Designing a nanobody against a DNA-packaging protein

This site on a DNA-packaging protein asks a binder to handle two kinds of chemistry at once. Acidic side chains, which are costly to strip of water, share a helix with small alanines and serines, while aromatic rings lie nearby. The binder, a nanobody, has to meet this mixed surface with its loops CDR1, CDR2 and CDR3. All structures and binding changes here are a computational model's predictions, not experimental observations.

Target sequence: MDNLSRLKLRTGEPDEAILEDCLESAKSAILARRYPYGEWPDELESRYLDLQFRCAMDLYNRIGAEGELSHSENGISRSYESSWISESLLQEVTPIAKVVT

Starting nanobody: QVQLVESGGGLVQTGGSLRLSCAASGRTSSIFGMGWFRQAPGKEREFVSSIYFASKRTFYANSVKGRFTISRDNAKNTVYLQMNSLKAEDTAVYYCAALPFLPPNPDDPEYYAYWGQGTQVTVSS

Structure prediction before any mutation:
């Protein structure tokens, strides 16, 4: 089952575009950690596809809370990924070491 | 690093049309949406429109809905803003900006990591 289908099943969200945006933001967060020194590939490695789903669920659940409480709660505003995805999930990413040659 | 270059600004009469272009180059795989902000003299930069690349969702400020249309050329990493029925209050410097992630509402300039130099749009009667 692909991640969009998994999100549809888990969330019941009728607007597929919202789920696609969550998946793209999750992909961005994982790639930023995976490739700190190089260009990003077009696709995530298969071993990170389940992590992408779990990150997208975090984003989706926090979008609901943000819409109710405002994204500027307590006057603190940060980059979207760092504020809305659990650090424990992002720590599952193993950064690729810098290639010297 | 992503570079954004705007073009298409200029002088136009009320009721006229202009099309702005924004070409992205560099590390373009790290951007997932693009949009436009504008700033008139003595005013704060305000949101105009954005488009998300994968979902193709579009967003517009209320002041421009029905008059402005944002679109993307998938092959060229280029976003366009078609501005119709232009009014004097549309006079501003228009800035292209790019998103490294996709917030629920893209109307906050703090969400955008890359910015163009701006292009002047002047609407005269």
């Amino acid at each position: 089952m692909d991640n969009l289908s998994r999100l549809k099943l888990r969330t019941g969200e009728p607007d597929e575009a919202i789920l696609e945006d969550c998946l793209e933001s999750a992909k961005s967060a994982i790639l930023a950690r995976r490739y700190p020194y190089g260009e990003w590939p077009d696709e995530l490695e298969s071993r990170y596809l389940d992590l992408q789903f779990r990150c997208a669920m975090d984003l989706y659940n926090r979008i609901g809370a943000e819409g109710e409480l405002s994204h500027s709660e307590n006057g603190i505003s940060r980059s979207y990924e760092s504020s809305w995805i659990s650090e424990s999930l992002l720590q599952e990413v193993t950064p690729i070491a810098k290639v010297v040659t | 690093q992503v570079q954004l270059v705007e073009s298409g600004g200029g002088l136009v009469q009320t009721g006229g049309s202009l099309r702005l272009s924004c070409a992205a180059s560099g590390r373009t795989s790290s951007i997932f949406g693009m949009g436009w902000f504008r700033q008139a003299p003595g005013k704060e930069r305000e949101f105009v429109s954005s488009i998300y690349f994968a979902s193709k969702r579009t967003f517009y400020a209320n002041s421009v809905k029905g008059r402005f249309t944002i679109s993307r050329d998938n092959a060229k990493n280029t976003v366009y803003l078609q501005m119709n029925s232009l009014k004097a209050e549309d006079t501003a410097v228009y800035y292209c900006a790019a998103l490294p992630f996709l917030p629920p509402n893209p109307d906050d300039p703090e969400y955008y990591a890359y910015w163009g130099q701006g292009t002047q749009v002047t609407v005269s009667s």

Residues are numbered sequentially along each chain, without an antibody numbering scheme. Every change is made to the nanobody, and each round builds on the current lead, initially the starting design.

Problem 1. In CDR2, Tyr52 rests against the target's Asp21, while Arg57 forms a salt bridge with that aspartate and touches target Ala17. Is the Tyr52Ile, Arg57Ala variant predicted to bind less well than the current lead?

Solution. Yes, less well, and the lead stays. The model cannot place the variant reliably. Losing the charge partner of target Asp21 is a plausible cause, but the two changes cannot be judged separately.

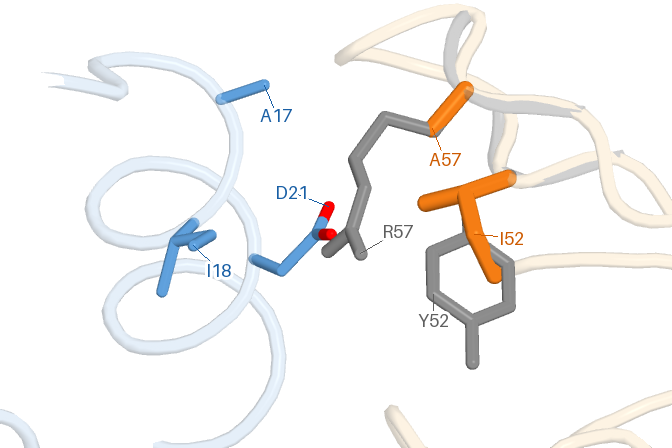
Tyr52Ile and Arg57Ala, laid onto the earlier pose near target Ala17, Ile18 and Asp21, with old side chains gray, new ones orange and target residues blue. Throughout, dashed lines are the polar contacts of just the one model drawn; a bond that most other predictions lack is treated as absent in the text.

Problem 2. Pro100 in CDR3 hydrogen-bonds through its backbone to target Ser28. Would Pro100Arg be a gain or a loss for predicted binding?

Solution. A gain, and the variant becomes the lead. The backbone bond survives, and the nanobody's Phe101 gains contact with target Ser25 and Leu59, although its Arg27 leaves target Trp40. Removing the rigid proline may let the loop settle better.

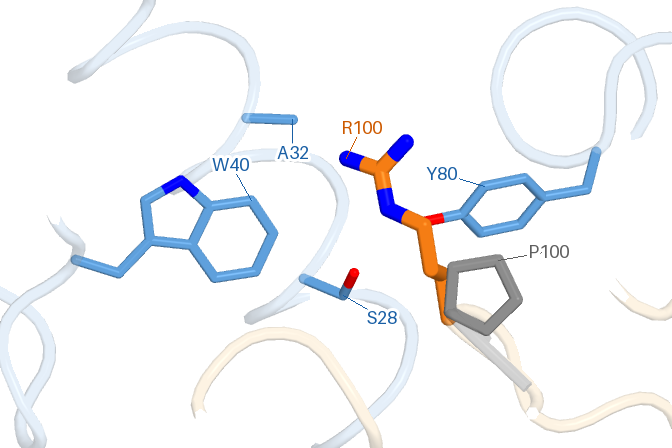
Pro100Arg with target Ser28, Ala32, Trp40 and Tyr80.

Problem 3. Ser30 in CDR1 lies against target Trp40. Would Ser30Phe leave the nanobody binding any differently in the model?

Solution. Yes, more weakly, so the change is dropped. Phe30 still touches the tryptophan, and the nanobody's Pro103 picks up target Trp84. These contacts do not explain the loss.

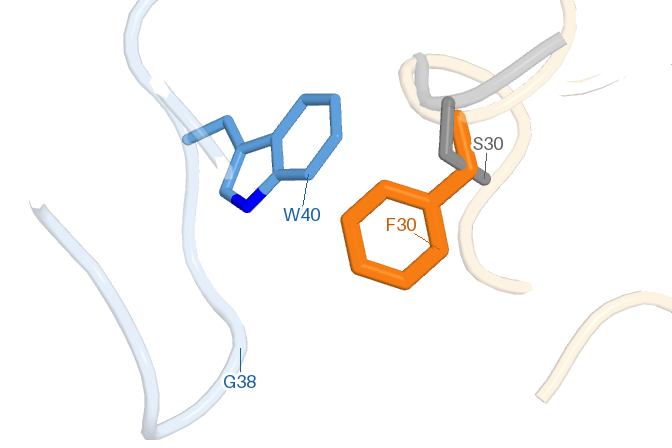
Ser30Phe with target Gly38 and Trp40.

Problem 4. Ala54 in CDR2 touches target Glu24. Is the Ala54Val variant expected to bind less well than the current lead?

Solution. No, it is predicted to bind better, and it takes the lead with Arg100 retained. Val54 meets the same glutamate. Its extra methyl groups probably cover more of the nonpolar stem of that side chain.

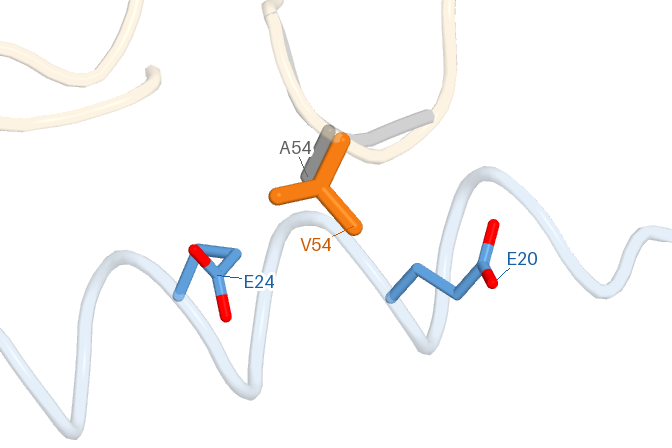
Ala54Val with target Glu20 and Glu24.

Problem 5. In CDR3, Leu102 sits against target Asp21 and makes a backbone hydrogen bond to target Ser25, while Tyr111 only grazes target Tyr80. Would Leu102Phe with Tyr111Phe be a computed gain or loss?

Solution. A large loss, and neither change is kept. No dependable pose emerges. A ring at position 102 may be too bulky so close to the helix, though the lost hydroxyl at 111 could also matter.

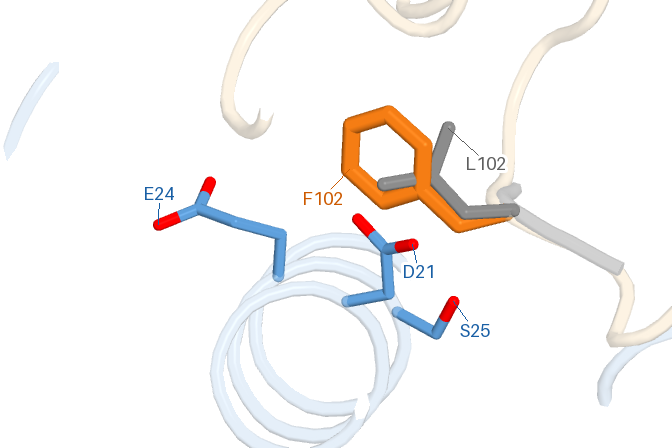
Leu102Phe with target Asp21, Glu24 and Ser25.

Problem 6. Ser55 in CDR2 touches target Ala17 and hydrogen-bonds to target Asp21. Would Ser55Tyr make any difference to predicted binding?

Solution. Yes, it is far weaker, and serine stays. The model finds no convincing arrangement of the complex. Tyrosine also has a hydroxyl, but carries it much farther out, so it probably cannot reproduce serine's short-range bond.

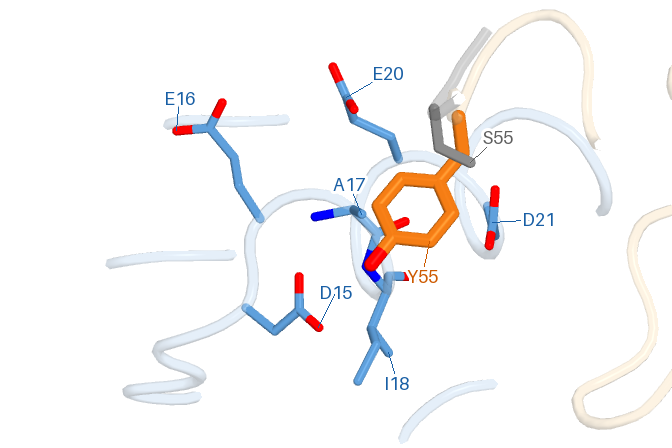
Ser55Tyr, laid onto the earlier pose near target Ala17, Glu20 and Asp21.

Problem 7. Phe32 in CDR1 contacts target Glu24, Ser28 and Trp40, and Tyr52 leans on target Asp21. Does the Phe32Trp, Tyr52Arg variant bind less well than the current lead in the model?

Solution. Yes, far less well, and it is set aside. Its placement is uncertain. The larger ring may not fit, or arginine may lack a useful route to the aspartate; either change could be responsible.

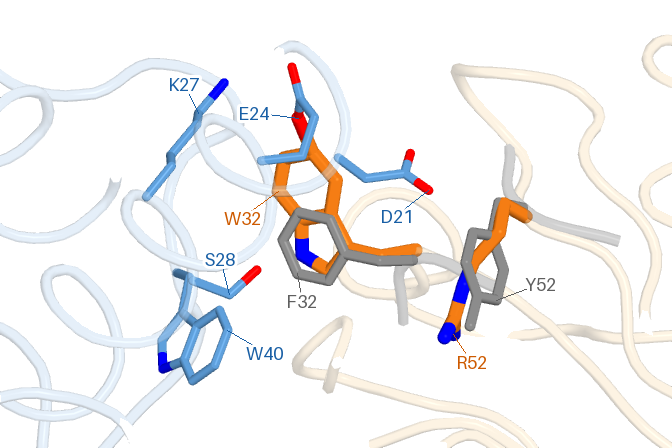
Phe32Trp and Tyr52Arg with target Asp21, Glu24, Ser28 and Trp40.

Problem 8. Ser30 and Arg100 both touch target Trp40 in the current lead, and Arg100 keeps its backbone bond to target Ser28. Would Ser30Asn with Arg100Asn be a predicted gain or loss?

Solution. A loss, so the lead is unchanged. Asn30 still meets the tryptophan, while Asn100 retains only the backbone bond. Shortening side chain 100 may give up useful packing, but Asn30 could share the blame.

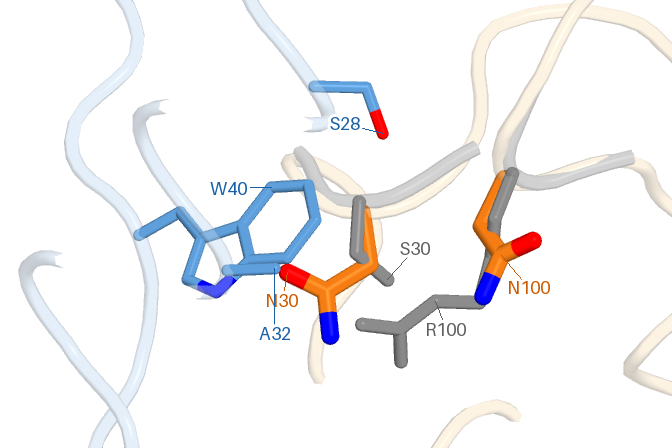
Ser30Asn and Arg100Asn with target Ser28, Ala32 and Trp40.

Problem 9. Arg100 still reaches target Trp40 and bonds to target Ser28. Would Arg100Leu alone alter the expected binding?

Solution. Yes, it weakens it, and arginine stays. Leu100 keeps the backbone bond but misses the tryptophan, and the nanobody's Ser29 loses its hydrogen bond to that residue's backbone. A looser hold around target Trp40 is the likely cost.

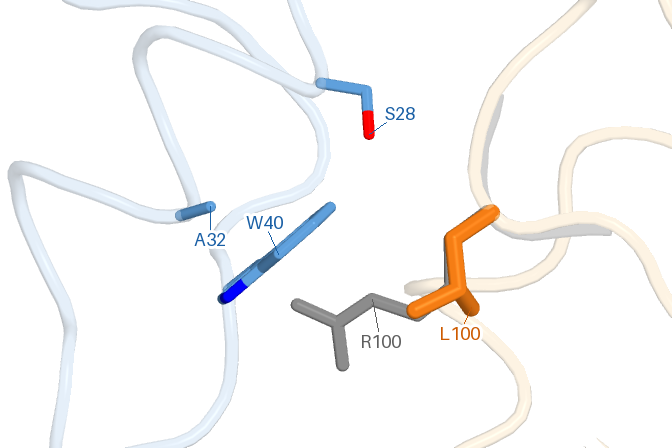
Arg100Leu with target Ser28, Ala32 and Trp40.

Problem 10. Phe101 in CDR3 lies across target Ser25, Ala29 and Glu81. Is the Phe101Gln variant predicted to bind less well than the current lead?

Solution. Yes, less well, and it is not kept. Gln101 touches target Trp84 instead, and the pose shifts. The nanobody gains contacts at target Ile18, Cys22 and Asp21, but its Phe32 leaves target Ser28 and Trp40, and its Ser29 loses the bond to Trp40. The ring at 101 probably steadies the whole interface by covering small helix residues.

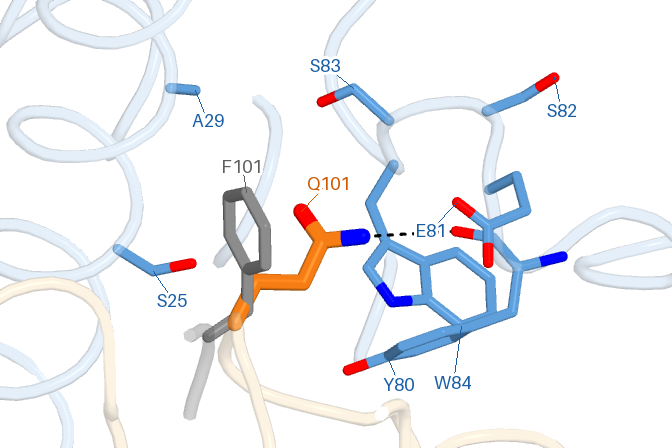
Phe101Gln with target Ser25, Ala29, Glu81 and Trp84.

Problem 11. Ser55 remains beside target Ala17, hydrogen-bonded to target Asp21. Would Ser55Pro be a gain or a loss in the model?

Solution. A large loss, and the lead holds. No trustworthy pose is found. Proline is compact but has no hydroxyl and restricts the backbone. Together with Ser55Tyr, this suggests that the position needs both small size and a well-placed hydrogen-bond donor.

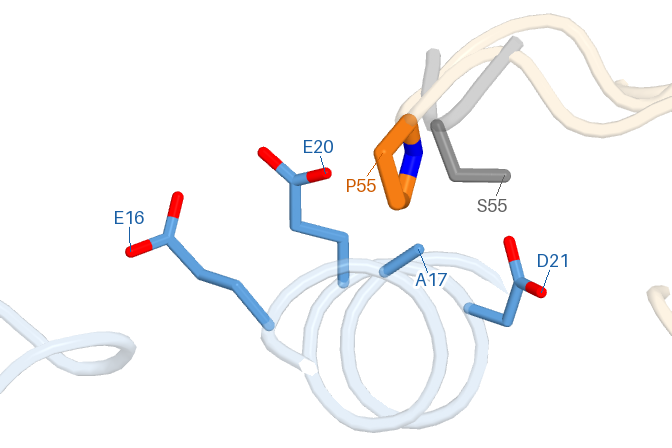
Ser55Pro, laid onto the earlier pose near target Ala17, Glu20 and Asp21.

Problem 12. Ser29 in CDR1 hydrogen-bonds to the backbone of target Trp40, while Arg100 touches that tryptophan and bonds to target Ser28. Would Ser29Pro with Arg100Leu leave predicted binding any different?

Solution. Yes, stronger, and both changes join Val54 in a new lead. The pose shifts, Pro29 nestles against the tryptophan, and Leu100 keeps the backbone bond. Since Arg100Leu alone is a predicted loss against the same lead, Ser29Pro makes the difference here, perhaps by stiffening CDR1 and offering the tryptophan a nonpolar ring. Pro29 with Arg100 is untested.

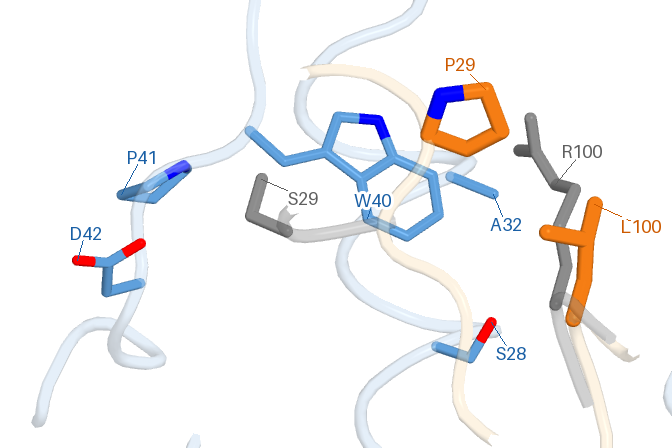
Ser29Pro and Arg100Leu with target Ser28, Trp40 and Pro41.

Problem 13. Phe32 spans target Glu24, Ser28 and Trp40, and Tyr111 now rests on target Tyr80. Is the Phe32Asn, Tyr111Thr variant expected to bind less well than the current lead?

Solution. Yes, far less well, and it is discarded. Asn32 hydrogen-bonds to target Ser28 but gives up the ring's packing, and Thr111 makes no lasting contact. A polar bond apparently cannot repay the lost aromatic surface, though each change's share is unknown.

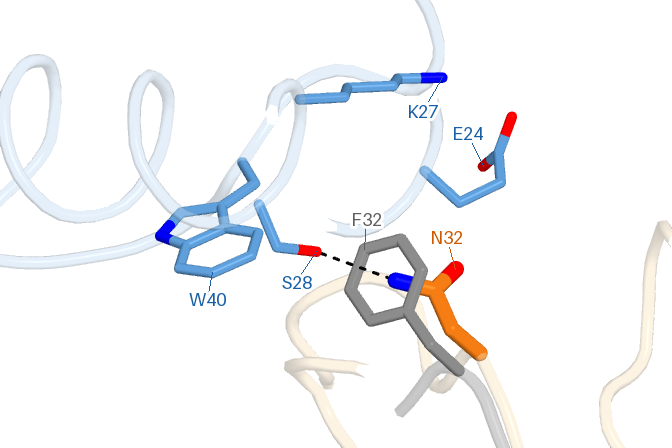
Phe32Asn with target Glu24, Lys27, Ser28 and Trp40.

Problem 14. In CDR1, Thr28 touches target Glu39 and Trp40 and bonds to the latter's backbone, while Ser30 also touches that tryptophan. Would Thr28Arg with Ser30Phe be a computed gain or loss?

Solution. A large loss, so both are dropped. Arg28 keeps the packing but bonds instead to the backbone of target Tyr35, Pro36 and Gly38, and Phe30 spreads over target Trp40, Pro41 and Asp42. The pose shifts, and the nanobody's Phe101 leaves target Ser28. Extra bulk against this loop may pull the nanobody out of register on the helix.

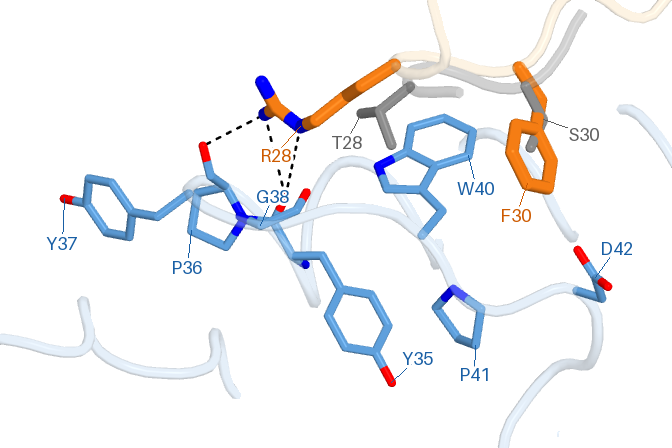
Thr28Arg and Ser30Phe with target Tyr35, Pro36, Gly38, Trp40, Pro41 and Asp42.

Problem 15. Phe32 still covers target Glu24, Ser28 and Trp40, and Tyr52 meets target Asp21. Would Phe32Leu with Tyr52Phe change the modelled binding?

Solution. Yes, it is much weaker, and the lead stays. In a shifted pose, Leu32 reaches only the glutamate and Phe52 hardly meets the aspartate. Leucine's smaller surface and the missing tyrosine hydroxyl may both contribute.

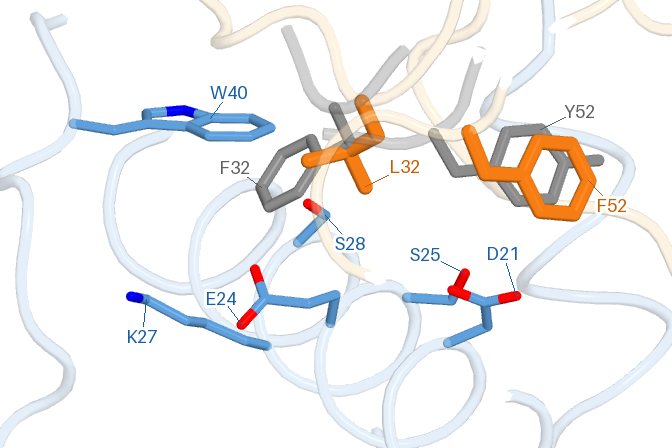
Phe32Leu and Tyr52Phe with target Asp21, Glu24, Ser28 and Trp40.

Problem 16. Phe101 now sits on target Ser28, Ala29 and Glu81. Is the Phe101Lys variant predicted to bind less well than the current lead?

Solution. Yes, far less well, and phenylalanine stays. Lys101 merely brushes target Ser25, Tyr80 and Ser82, and forms no salt bridge with the glutamate. As with glutamine, a flexible polar chain seems a poor substitute for a flat nonpolar ring.

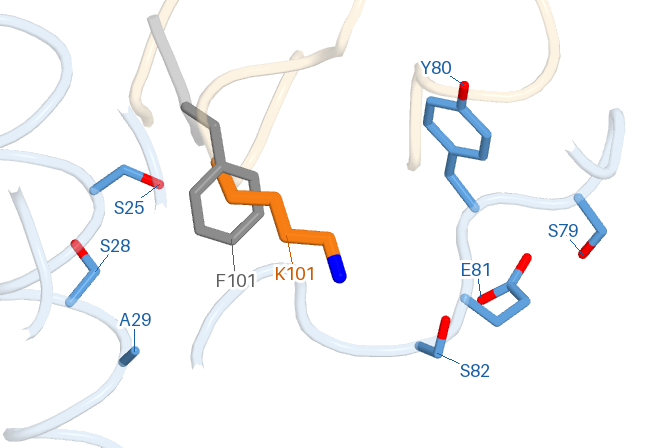
Phe101Lys with target Ser25, Ser28, Ala29, Tyr80, Glu81 and Ser82.

The best design overall is the lead from round 12, which differs from the start by Ser29Pro, Ala54Val and Pro100Leu. It is predicted to bind far better than the starting nanobody, with a confidently modelled interface.

Final nanobody: QVQLVESGGGLVQTGGSLRLSCAASGRTPSIFGMGWFRQAPGKEREFVSSIYFVSKRTFYANSVKGRFTISRDNAKNTVYLQMNSLKAEDTAVYYCAALLFLPPNPDDPEYYAYWGQGTQVTVSS

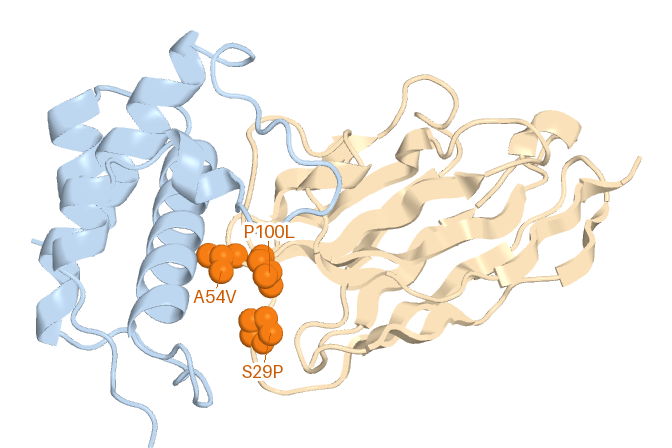
The whole final complex, with the target pale blue, the nanobody pale orange and the side chains that differ from the start as orange spheres.

At the target's acidic helix, the predictions favor a nanobody with Ser55 and Arg57 as polar partners for target Asp21, Tyr52 alongside them, and a modest nonpolar Val54 against target Glu24. Farther along, they favor phenylalanines at nanobody positions 32 and 101 over the area around target Ser28, with backbone hydrogen bonds from Leu100 and Leu102, and Tyr111 on target Tyr80. Target Trp40 appears best served by compact nanobody residues: Thr28, Pro29 and Ser30, with leucine at 100 favored only alongside that proline. The evidence for positions 28, 32, 52, 57, 102 and 111 is less direct, since they change only in pairs.

The predictions argue against bulk at nanobody position 30, tyrosine or proline at 55, and flexible polar chains at 101. They favor a close fit to the helix and to target Trp40 over simply adding size or positive charge.